The target was a bacterial SnoaL-like domain-containing protein.

Target sequence: MKASVINQNSANETLIRELYRIAEEQDTQGFVDLFAEDGYFWDVSAGTKYYGQDIGKTVDVYATAFPDMHRELYDLYVLENENTVVVELSLNGTHKGPLELPSGTIPATNKTMQTPCCDVFKIENGKIKSFHCYTAATILLGQLGIF

Starting antibody Fv, numbered sequentially along each chain: VH: QVQLQESGPGLVAPSQSLSITCTVSGFSLTDYTMNWVRQPPGKGLEWLGMIYGNGSTRYNSALKSRLSISKDNSKSQVFLKMNSLHTDDTARYYCARRFPTGLEYWGQGTTVTVSS VL: DIVLTQSPASLSASVGETVTITCRASGNVGHKFAWYQQKQGKSPQLLVYYASMLIDGVPSRFSGSGSGTQYSLKINSLQPDDFGSYYCQHSYELSTFGGGTKLEIK

Backbone model:
Amino acid sequence: MKASVINQNSANETLIRELYRIAEEQDTQGFVDLFAEDGYFWDVSAGTKYYGQDIGKTVDVYATAFPDMHRELYDLYVLENENTVVVELSLNGTHKGPLELPSGTIPATNKTMQTPCCDVFKIENGKIKSFHCYTAATILLGQLGIF
Amino acid sequence: QVQLQESGPGLVAPSQSLSITCTVSGFSLTDYTMNWVRQPPGKGLEWLGMIYGNGSTRYNSALKSRLSISKDNSKSQVFLKMNSLHTDDTARYYCARRFPTGLEYWGQGTTVTVSS
Amino acid sequence: DIVLTQSPASLSASVGETVTITCRASGNVGHKFAWYQQKQGKSPQLLVYYASMLIDGVPSRFSGSGSGTQYSLKINSLQPDDFGSYYCQHSYELSTFGGGTKLEIK
């Protein structure tokens, strides 16, 4: 089932779609450059916030574990009066490298992930101020055979 | 059926400018980063620069004062302009589409000769 | 700017041999690394991306490896179609190609 609220156009929607395209290219510096200087990425499932150049680690960790990673965007919601974009998506790929999480490293399993995720963005002056990433970690770990 | 085709001036005099057009089909320029690469006769590949889906650009540091990359998304065209040409700019010029950390699709290239 | 030193510049080998081409980066490029084959008169063709991932259709006798500043392309059991030029490339922030390796039949 798909619920789509595609706005007519917004600079905020354009910015967020570019973020995902750059992430698909594994262009770590290009990804970081879309954030405000004081912006951050919060990996909510892992409990870790990343600032400045460290934001690039969020691309590199998944690119290392899933070099064929693909983000399938299901729905993108623009909350214009709140400078907010919300995206429902899945993270897809084959587990071909170590997945380095704060809780430990998971060696390559060669299993496939198709993990639901919800991303919440706040935008200011054409740059990302905050990116809250709610990955369905229980599903991911189950798909990798951890439990 | 991704296709890329470069077209350029062929012969250009020193100190002038070159302009090359890359026409693409099978995908949207808003969805991919496009790159320019050149190869002088008998020599290796040299990366020139790239243009993101949103139109922002990055350039080879040694050449950036002479380079300009732009595009027209509605015409599926990417443009390379290089000013103040030298005979050392003689090369085959390629456009290519980025696929994660490499360039998966390349045009056939177009040869530009810089000579008086 | 990160510079790539590719070696050897040329290499002679016989069909059936195994060869290794190396590329050293002047700084860490974080697996943002690719390998290309170029036949004379043709456009380059991508073989390997993200240091070790083979493009669909590339024979499994090709393999890429490396991390940090040191990367290699290995070709097992050389076939006649494998002779040509090879280039490495990094895509960390900006991009640079290595100087190339001509692989010739002995």

All structures and effects on binding were computed rather than measured, and may be mistaken.

## Candidate 1: heavy-chain N54A

Heavy-chain N54A, in CDR-H2, was predicted to improve binding. Like asparagine, alanine packed against the target's helical E18 and hydrogen-bonded to it through the main chain. The amide therefore appeared dispensable, although the unchanged contacts did not explain the gain. This candidate became the parent sequence.

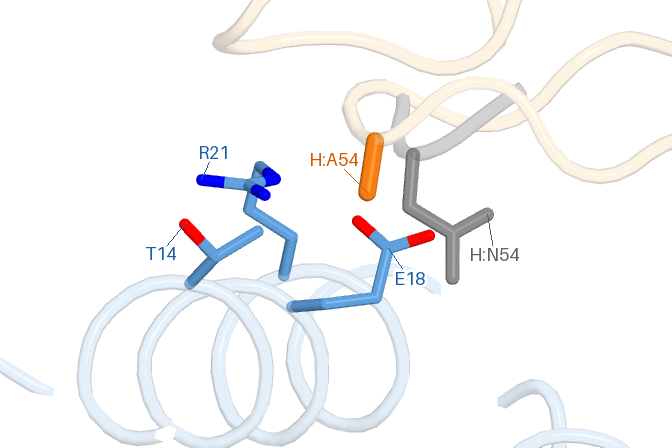
Heavy-chain N54A beside target T14, E18 and R21, with the old side chain in gray, the new one in orange and target residues in blue. The close-ups each come from a single predicted structure, whose polar contacts are dashed; some don't hold up in repeat predictions, and the text doesn't count them.

## Candidate 2: heavy-chain T33S and light-chain Y49M

Heavy-chain T33S with light-chain Y49M underperformed badly in silico, yielding no reliable model of the complex. In CDR-H1, T33 had hydrogen-bonded to target E25 through both backbone and side chain, whereas the framework residue Y49 only grazed target P67 and D68. Serine kept the hydroxyl but lacked the methyl that may have oriented it. Neither mutation was isolated, and both were dropped.

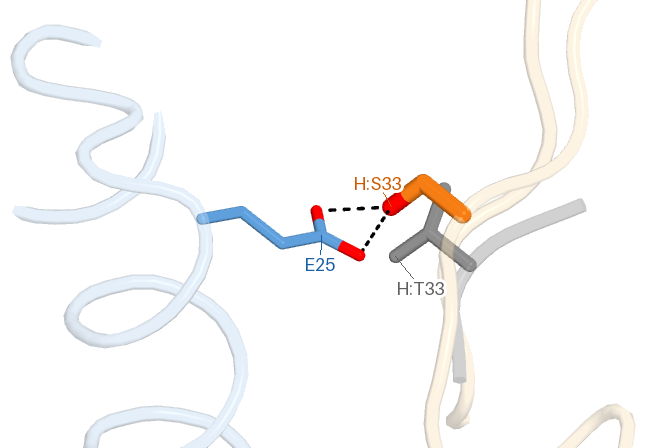
Heavy-chain T33S beside target E25.

## Candidate 3: heavy-chain G53N

Heavy-chain G53N was predicted to impair binding severely and was rejected. The CDR-H2 glycine had lain just within reach of target E18 and R21, and the variant could not be placed with confidence. A side chain may have crowded the target helix or disfavored a loop conformation accessible to glycine.

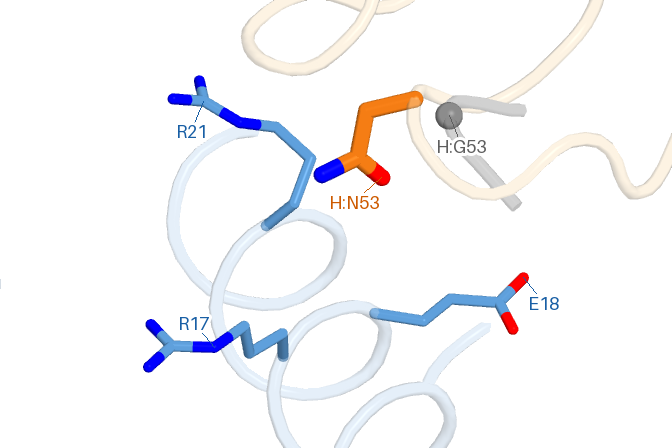
Heavy-chain G53N near target R17, E18 and R21.

## Candidate 4: heavy-chain T101Y

With heavy-chain T101Y, the complex was predicted to be strongly destabilized. This CDR-H3 threonine had rested against Q26 in a target loop. No dependable binding mode emerged for tyrosine, whose ring was perhaps too large for the space, and threonine was retained.

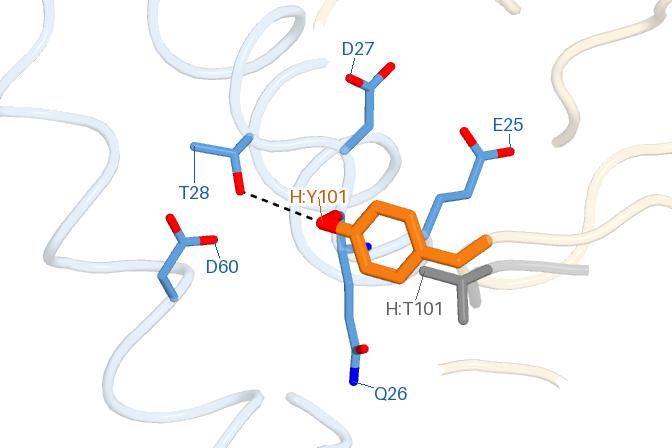
Heavy-chain T101Y near target E25, Q26, D27, T28 and D60.

## Candidate 5: heavy-chain G53Y

Heavy-chain G53Y fell far short of the parent sequence in silico and was discarded. As with asparagine, glycine's slight contact with target E18 and R21 gave way to an uncertain placement. Similar results for a small amide and a large aromatic suggested that the position needed glycine's compactness or flexibility.

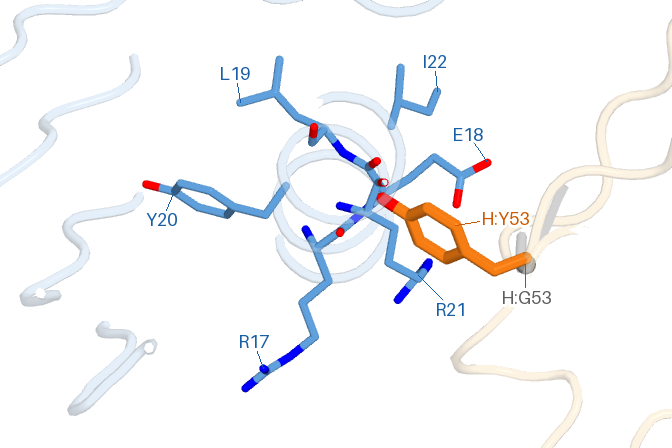
Heavy-chain G53Y, overlaid on the parent sequence's pose, near target R17 through I22.

## Candidate 6: heavy-chain T30W and T33R

Together, heavy-chain T30W and T33R were predicted to weaken binding greatly, and no credible complex was obtained. These CDR-H1 threonines had hydrogen-bonded to the target, T30 through its backbone to R21 and T33 to E25. Arginine could in principle pair with glutamate, but either bulky replacement might have prevented the loop's close approach. Neither was kept.

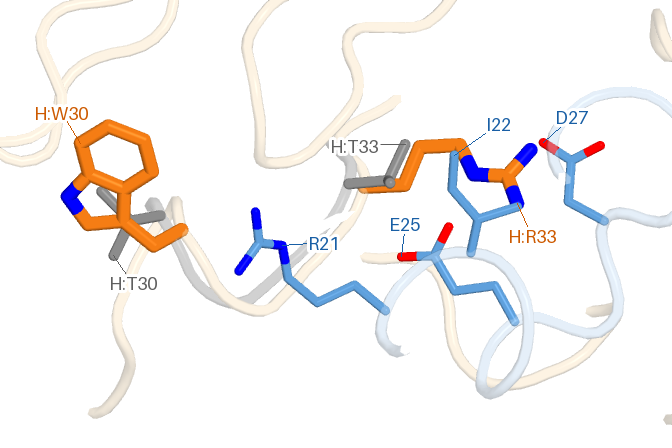
Heavy-chain T30W and T33R, overlaid on the parent sequence's pose, near target R21, I22, E25 and D27.

## Candidate 7: light-chain G30K and K32Q

Light-chain G30K with K32Q, both in CDR-L1, outperformed the parent sequence by a wide margin in silico. Q32 preserved lysine's hydrogen bonds to target T28 and the Q26 backbone but gave up its salt bridge to D60. K30 brushed D60, whereas glycine had made no stable contact.

The heavy chain also adjusted: T33 replaced T30 in hydrogen-bonding to target R21, R98 packed against D27, and F99 against E24. Moving the positive charge along CDR-L1 may have let the whole Fv seat better, but neither mutation could be credited alone. Both were carried forward.

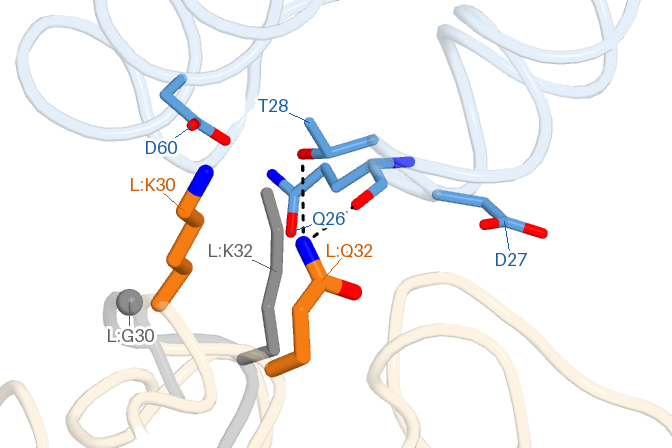
Light-chain G30K and K32Q near target Q26, D27, T28 and D60.

## Candidate 8: heavy-chain D31G and Y32T

A large predicted loss of binding followed heavy-chain D31G with Y32T, and the pair was rejected. Both CDR-H1 residues had lightly touched target R21, and Y32 also grazed E25. The variant's position on the target was unresolved. Such marginal contacts hardly explained the loss, but added flexibility or removal of the ring may have unsettled the loop.

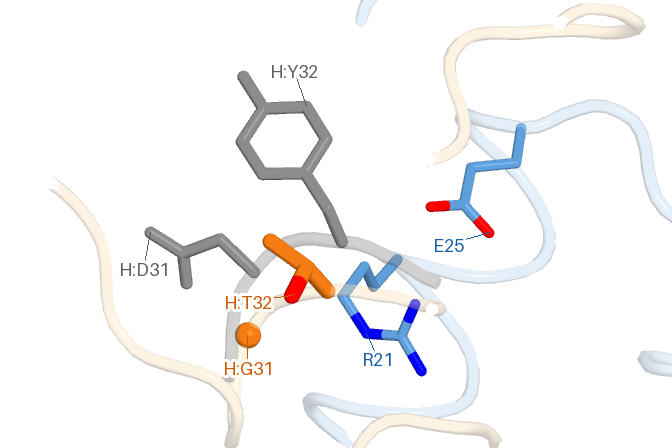
Heavy-chain D31G and Y32T near target R21 and E25.

## Candidate 9: heavy-chain A54N

The heavy-chain reversion A54N markedly underperformed in silico. Asparagine still packed against target E18 but lost the backbone hydrogen bond to it, and heavy-chain P100 lost its packing with target E25. Because asparagine had supported that bond in the starting design, its fit apparently depended on context. Alanine, favored in both comparisons, stayed.

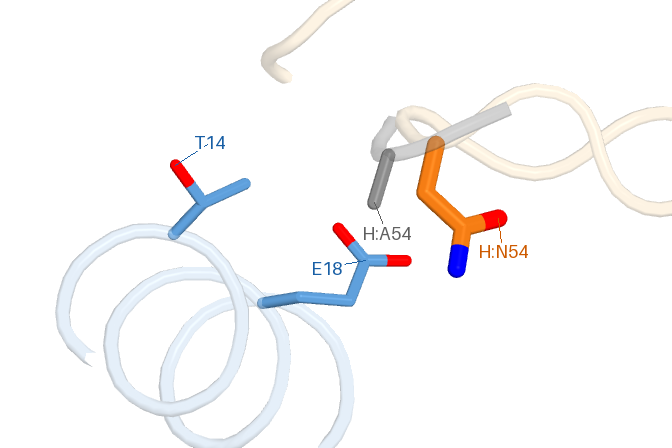
Heavy-chain A54N beside target T14 and E18.

## Candidate 10: heavy-chain R98N

Heavy-chain R98N was predicted to destabilize the complex substantially. The CDR-H3 arginine had hydrogen-bonded to the target's E25 backbone, packed against E25 and D27, and formed a salt bridge with D27. Asparagine retained only the E25 packing, and heavy-chain F99 and T101 lost their packing with target E24 and Q26. The short, neutral amide probably could not span this acidic patch, and it was not adopted.

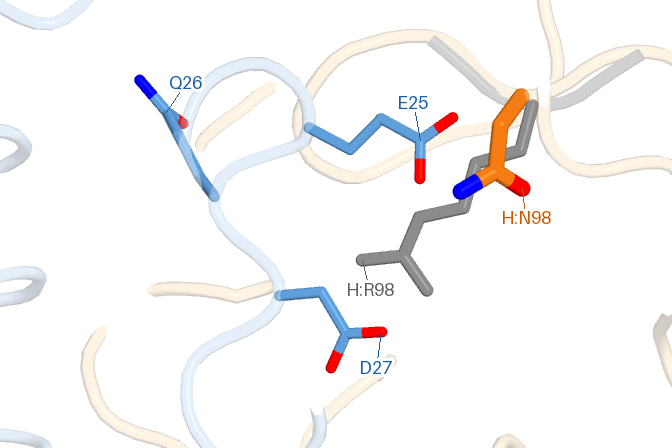
Heavy-chain R98N near target E25, Q26 and D27.

## Candidate 11: heavy-chain F99L

Predicted binding deteriorated sharply with heavy-chain F99L. The CDR-H3 phenylalanine had lain against target E24, and leucine gave no trustworthy model. Hydrophobicity alone seemed insufficient, perhaps because the flat ring covered the glutamate's aliphatic portion or braced the loop. Phenylalanine remained in place.

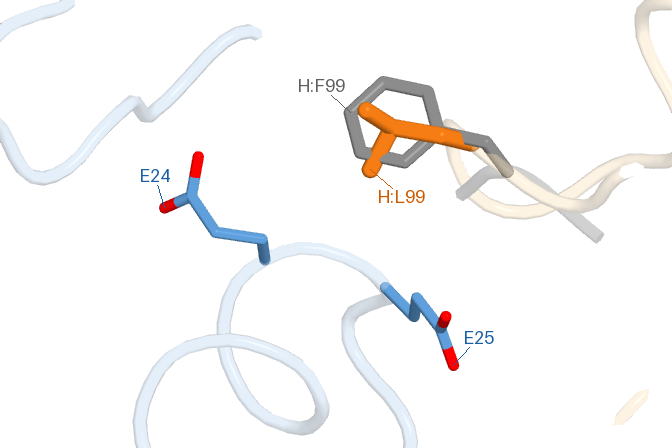
Heavy-chain F99L beside target E24 and E25.

## Candidate 12: heavy-chain D31Y and F99Y

Heavy-chain D31Y with F99Y performed far worse than the parent sequence in silico, with the binding mode left uncertain. D31 had only skimmed target R21, while F99 packed against E24. Tyrosine preserved the ring at position 99, so the added hydroxyl, or the extra bulk and lost charge at position 31, could have been responsible. Both mutations were discarded.

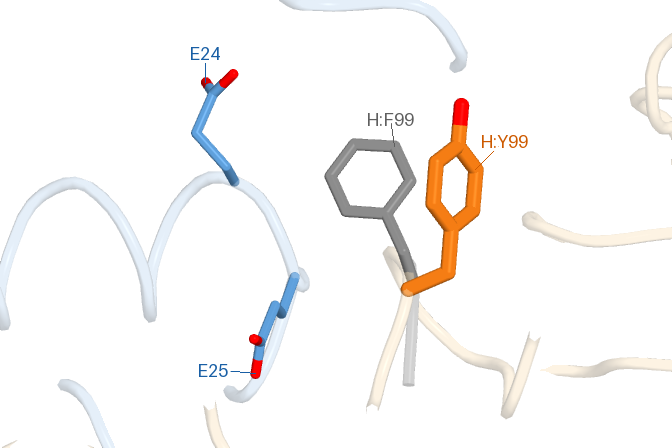
Heavy-chain F99Y beside target E24 and E25.

## Candidate 13: heavy-chain R98K

Heavy-chain R98K was predicted to impair binding considerably and was rejected. Like asparagine, lysine kept the packing against target E25 but lost the hydrogen bond to its backbone and the D27 contacts. Heavy-chain T101 also left target Q26, and a new salt bridge from light-chain K30 to target D60 did not compensate. Arginine's reach and planar, hydrogen-bonding guanidinium thus appeared to matter beyond its charge.

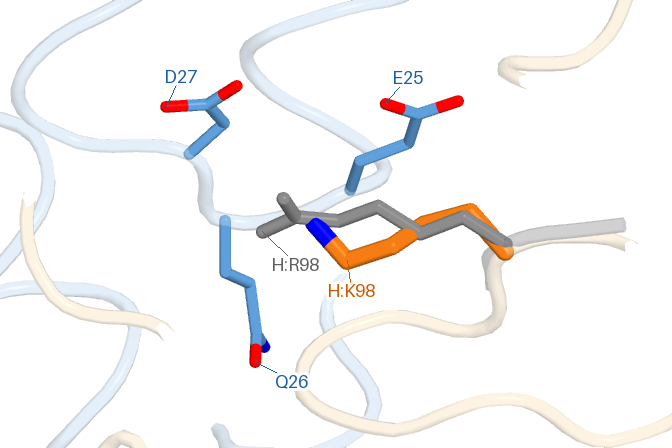
Heavy-chain R98K near target E25, Q26 and D27.

## Candidate 14: light-chain Y50Q

Light-chain Y50Q, in CDR-L2, left predicted binding essentially unchanged. Tyrosine had packed against target Q26, A63 and T64, whereas glutamine hydrogen-bonded to Q26 and the A63 backbone and packed against P67. Light-chain K30 gained a salt bridge to target D60, but heavy-chain R98 and T101 lost packing with D27 and Q26. The polar gains seemed to balance the lost packing, and the parent sequence kept tyrosine.

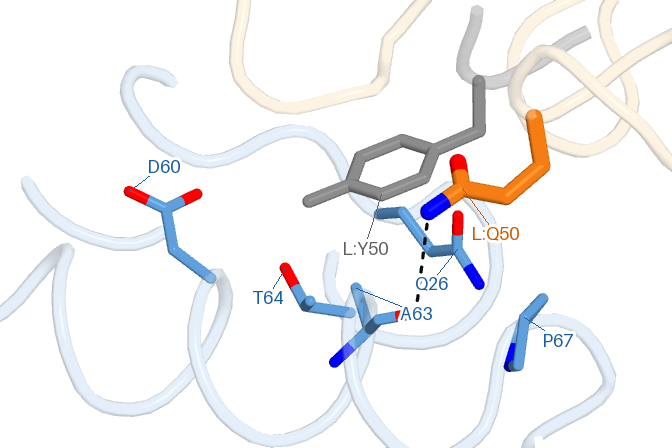
Light-chain Y50Q near target Q26, D60, A63, T64 and P67.

## Candidate 15: heavy-chain P100L

Heavy-chain P100L was predicted to destabilize the complex severely and was not retained. The CDR-H3 proline had packed against target E25 and Q26, and the leucine variant could not be positioned reliably. A branched, nonpolar side chain may have suited these polar surroundings poorly, offering nothing in return for proline's compact fit.

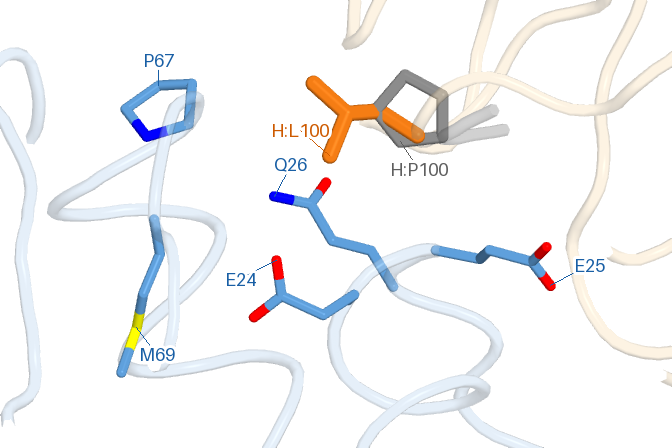
Heavy-chain P100L near target E24, E25, Q26, P67 and M69.

## Candidate 16: light-chain L94P

In silico, light-chain L94P greatly underperformed the parent sequence and was set aside. Neither residue at this CDR-L3 position contacted the target consistently. Across the interface, heavy-chain T30 took over from T33 in bonding to target R21, and heavy-chain R98 lost its packing with D27. These shifts did not clearly explain the loss, though proline may have distorted CDR-L3.

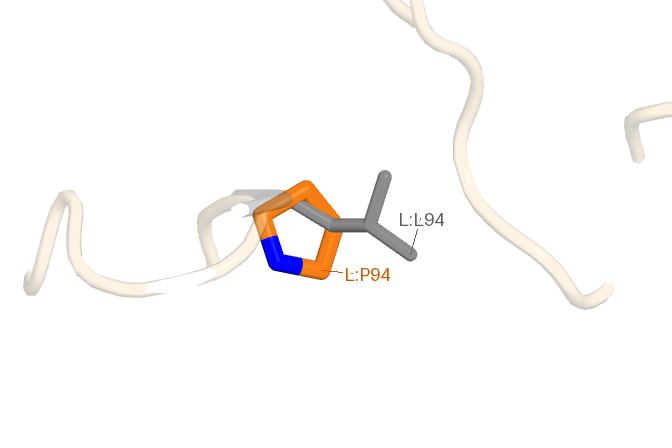
Light-chain L94P, with no target residue close enough to be drawn.

## Candidate 17: heavy-chain P100K

Heavy-chain P100K was predicted to stabilize the complex. Whereas proline had packed against target E25 and Q26, lysine hydrogen-bonded to the backbones of E24 and M69 and packed against Q26 and D68. Its flexible chain and terminal amine could plausibly reach carbonyl oxygens that neither proline nor leucine could satisfy.

Light-chain Y50 and M53 gained packing with target P67 and K96, respectively, and the hydrogen bond to R21 returned from heavy-chain T33 to T30. Heavy-chain R98 lost its D27 salt bridge and packing but stayed bonded to the E25 backbone, suggesting that the latter was its more important contact. The mutation was retained.

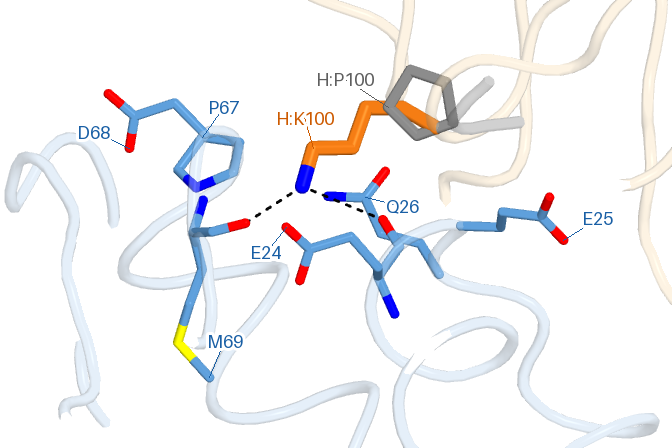
Heavy-chain P100K near target E24, E25, Q26, P67, D68 and M69.

## Final design and target preferences

The best design combined heavy-chain N54A and P100K with light-chain G30K and K32Q. It far outperformed the starting design in silico, and its interface was modelled with confidence.

Final sequence: VH: QVQLQESGPGLVAPSQSLSITCTVSGFSLTDYTMNWVRQPPGKGLEWLGMIYGAGSTRYNSALKSRLSISKDNSKSQVFLKMNSLHTDDTARYYCARRFKTGLEYWGQGTTVTVSS VL: DIVLTQSPASLSASVGETVTITCRASGNVKHQFAWYQQKQGKSPQLLVYYASMLIDGVPSRFSGSGSGTQYSLKINSLQPDDFGSYYCQHSYELSTFGGGTKLEIK

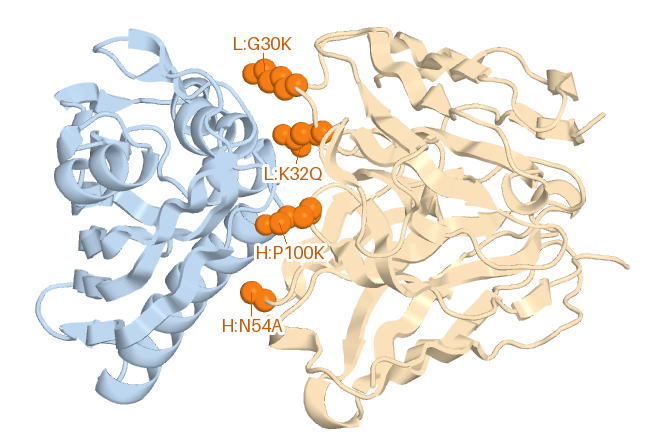
The final complex, with the target in pale blue, the binder in pale orange and side chains differing from the start as orange spheres.

The predictions favored a binder centered on target E24 to T28, where a loop links helical segments. In the heavy chain, this called for arginine at 98 to bond to the E25 backbone, lysine at 100 to bridge the E24 and M69 backbones, phenylalanine at 99 and a compact threonine at 101 against Q26. Along the helix bearing target E18, R21 and E25, small heavy-chain residues were preferred: G53, A54 and the hydrogen-bonding T30 and T33, although these threonines were only changed alongside other residues. Heavy-chain Y52, against target I22 and D27, and R58, paired with D33, also carried the interface but were never varied.

In the light chain, the predictions favored K30 together with a neutral Q32 bonded to target Q26 and T28. Position 50 accepted either aromatic packing or amide hydrogen bonds near target Q26 and A63, while the untested M53 and E93 covered P67, K96 and Q29.

The predictions disfavored added bulk at heavy-chain 53, 54 and 101, shorter residues at 98, leucine at 99 or 100, and proline at light-chain 94. Despite the acidic target surface, precise hydrogen bonds and close fit appeared to count for more than salt bridges, since improving candidates could give these up.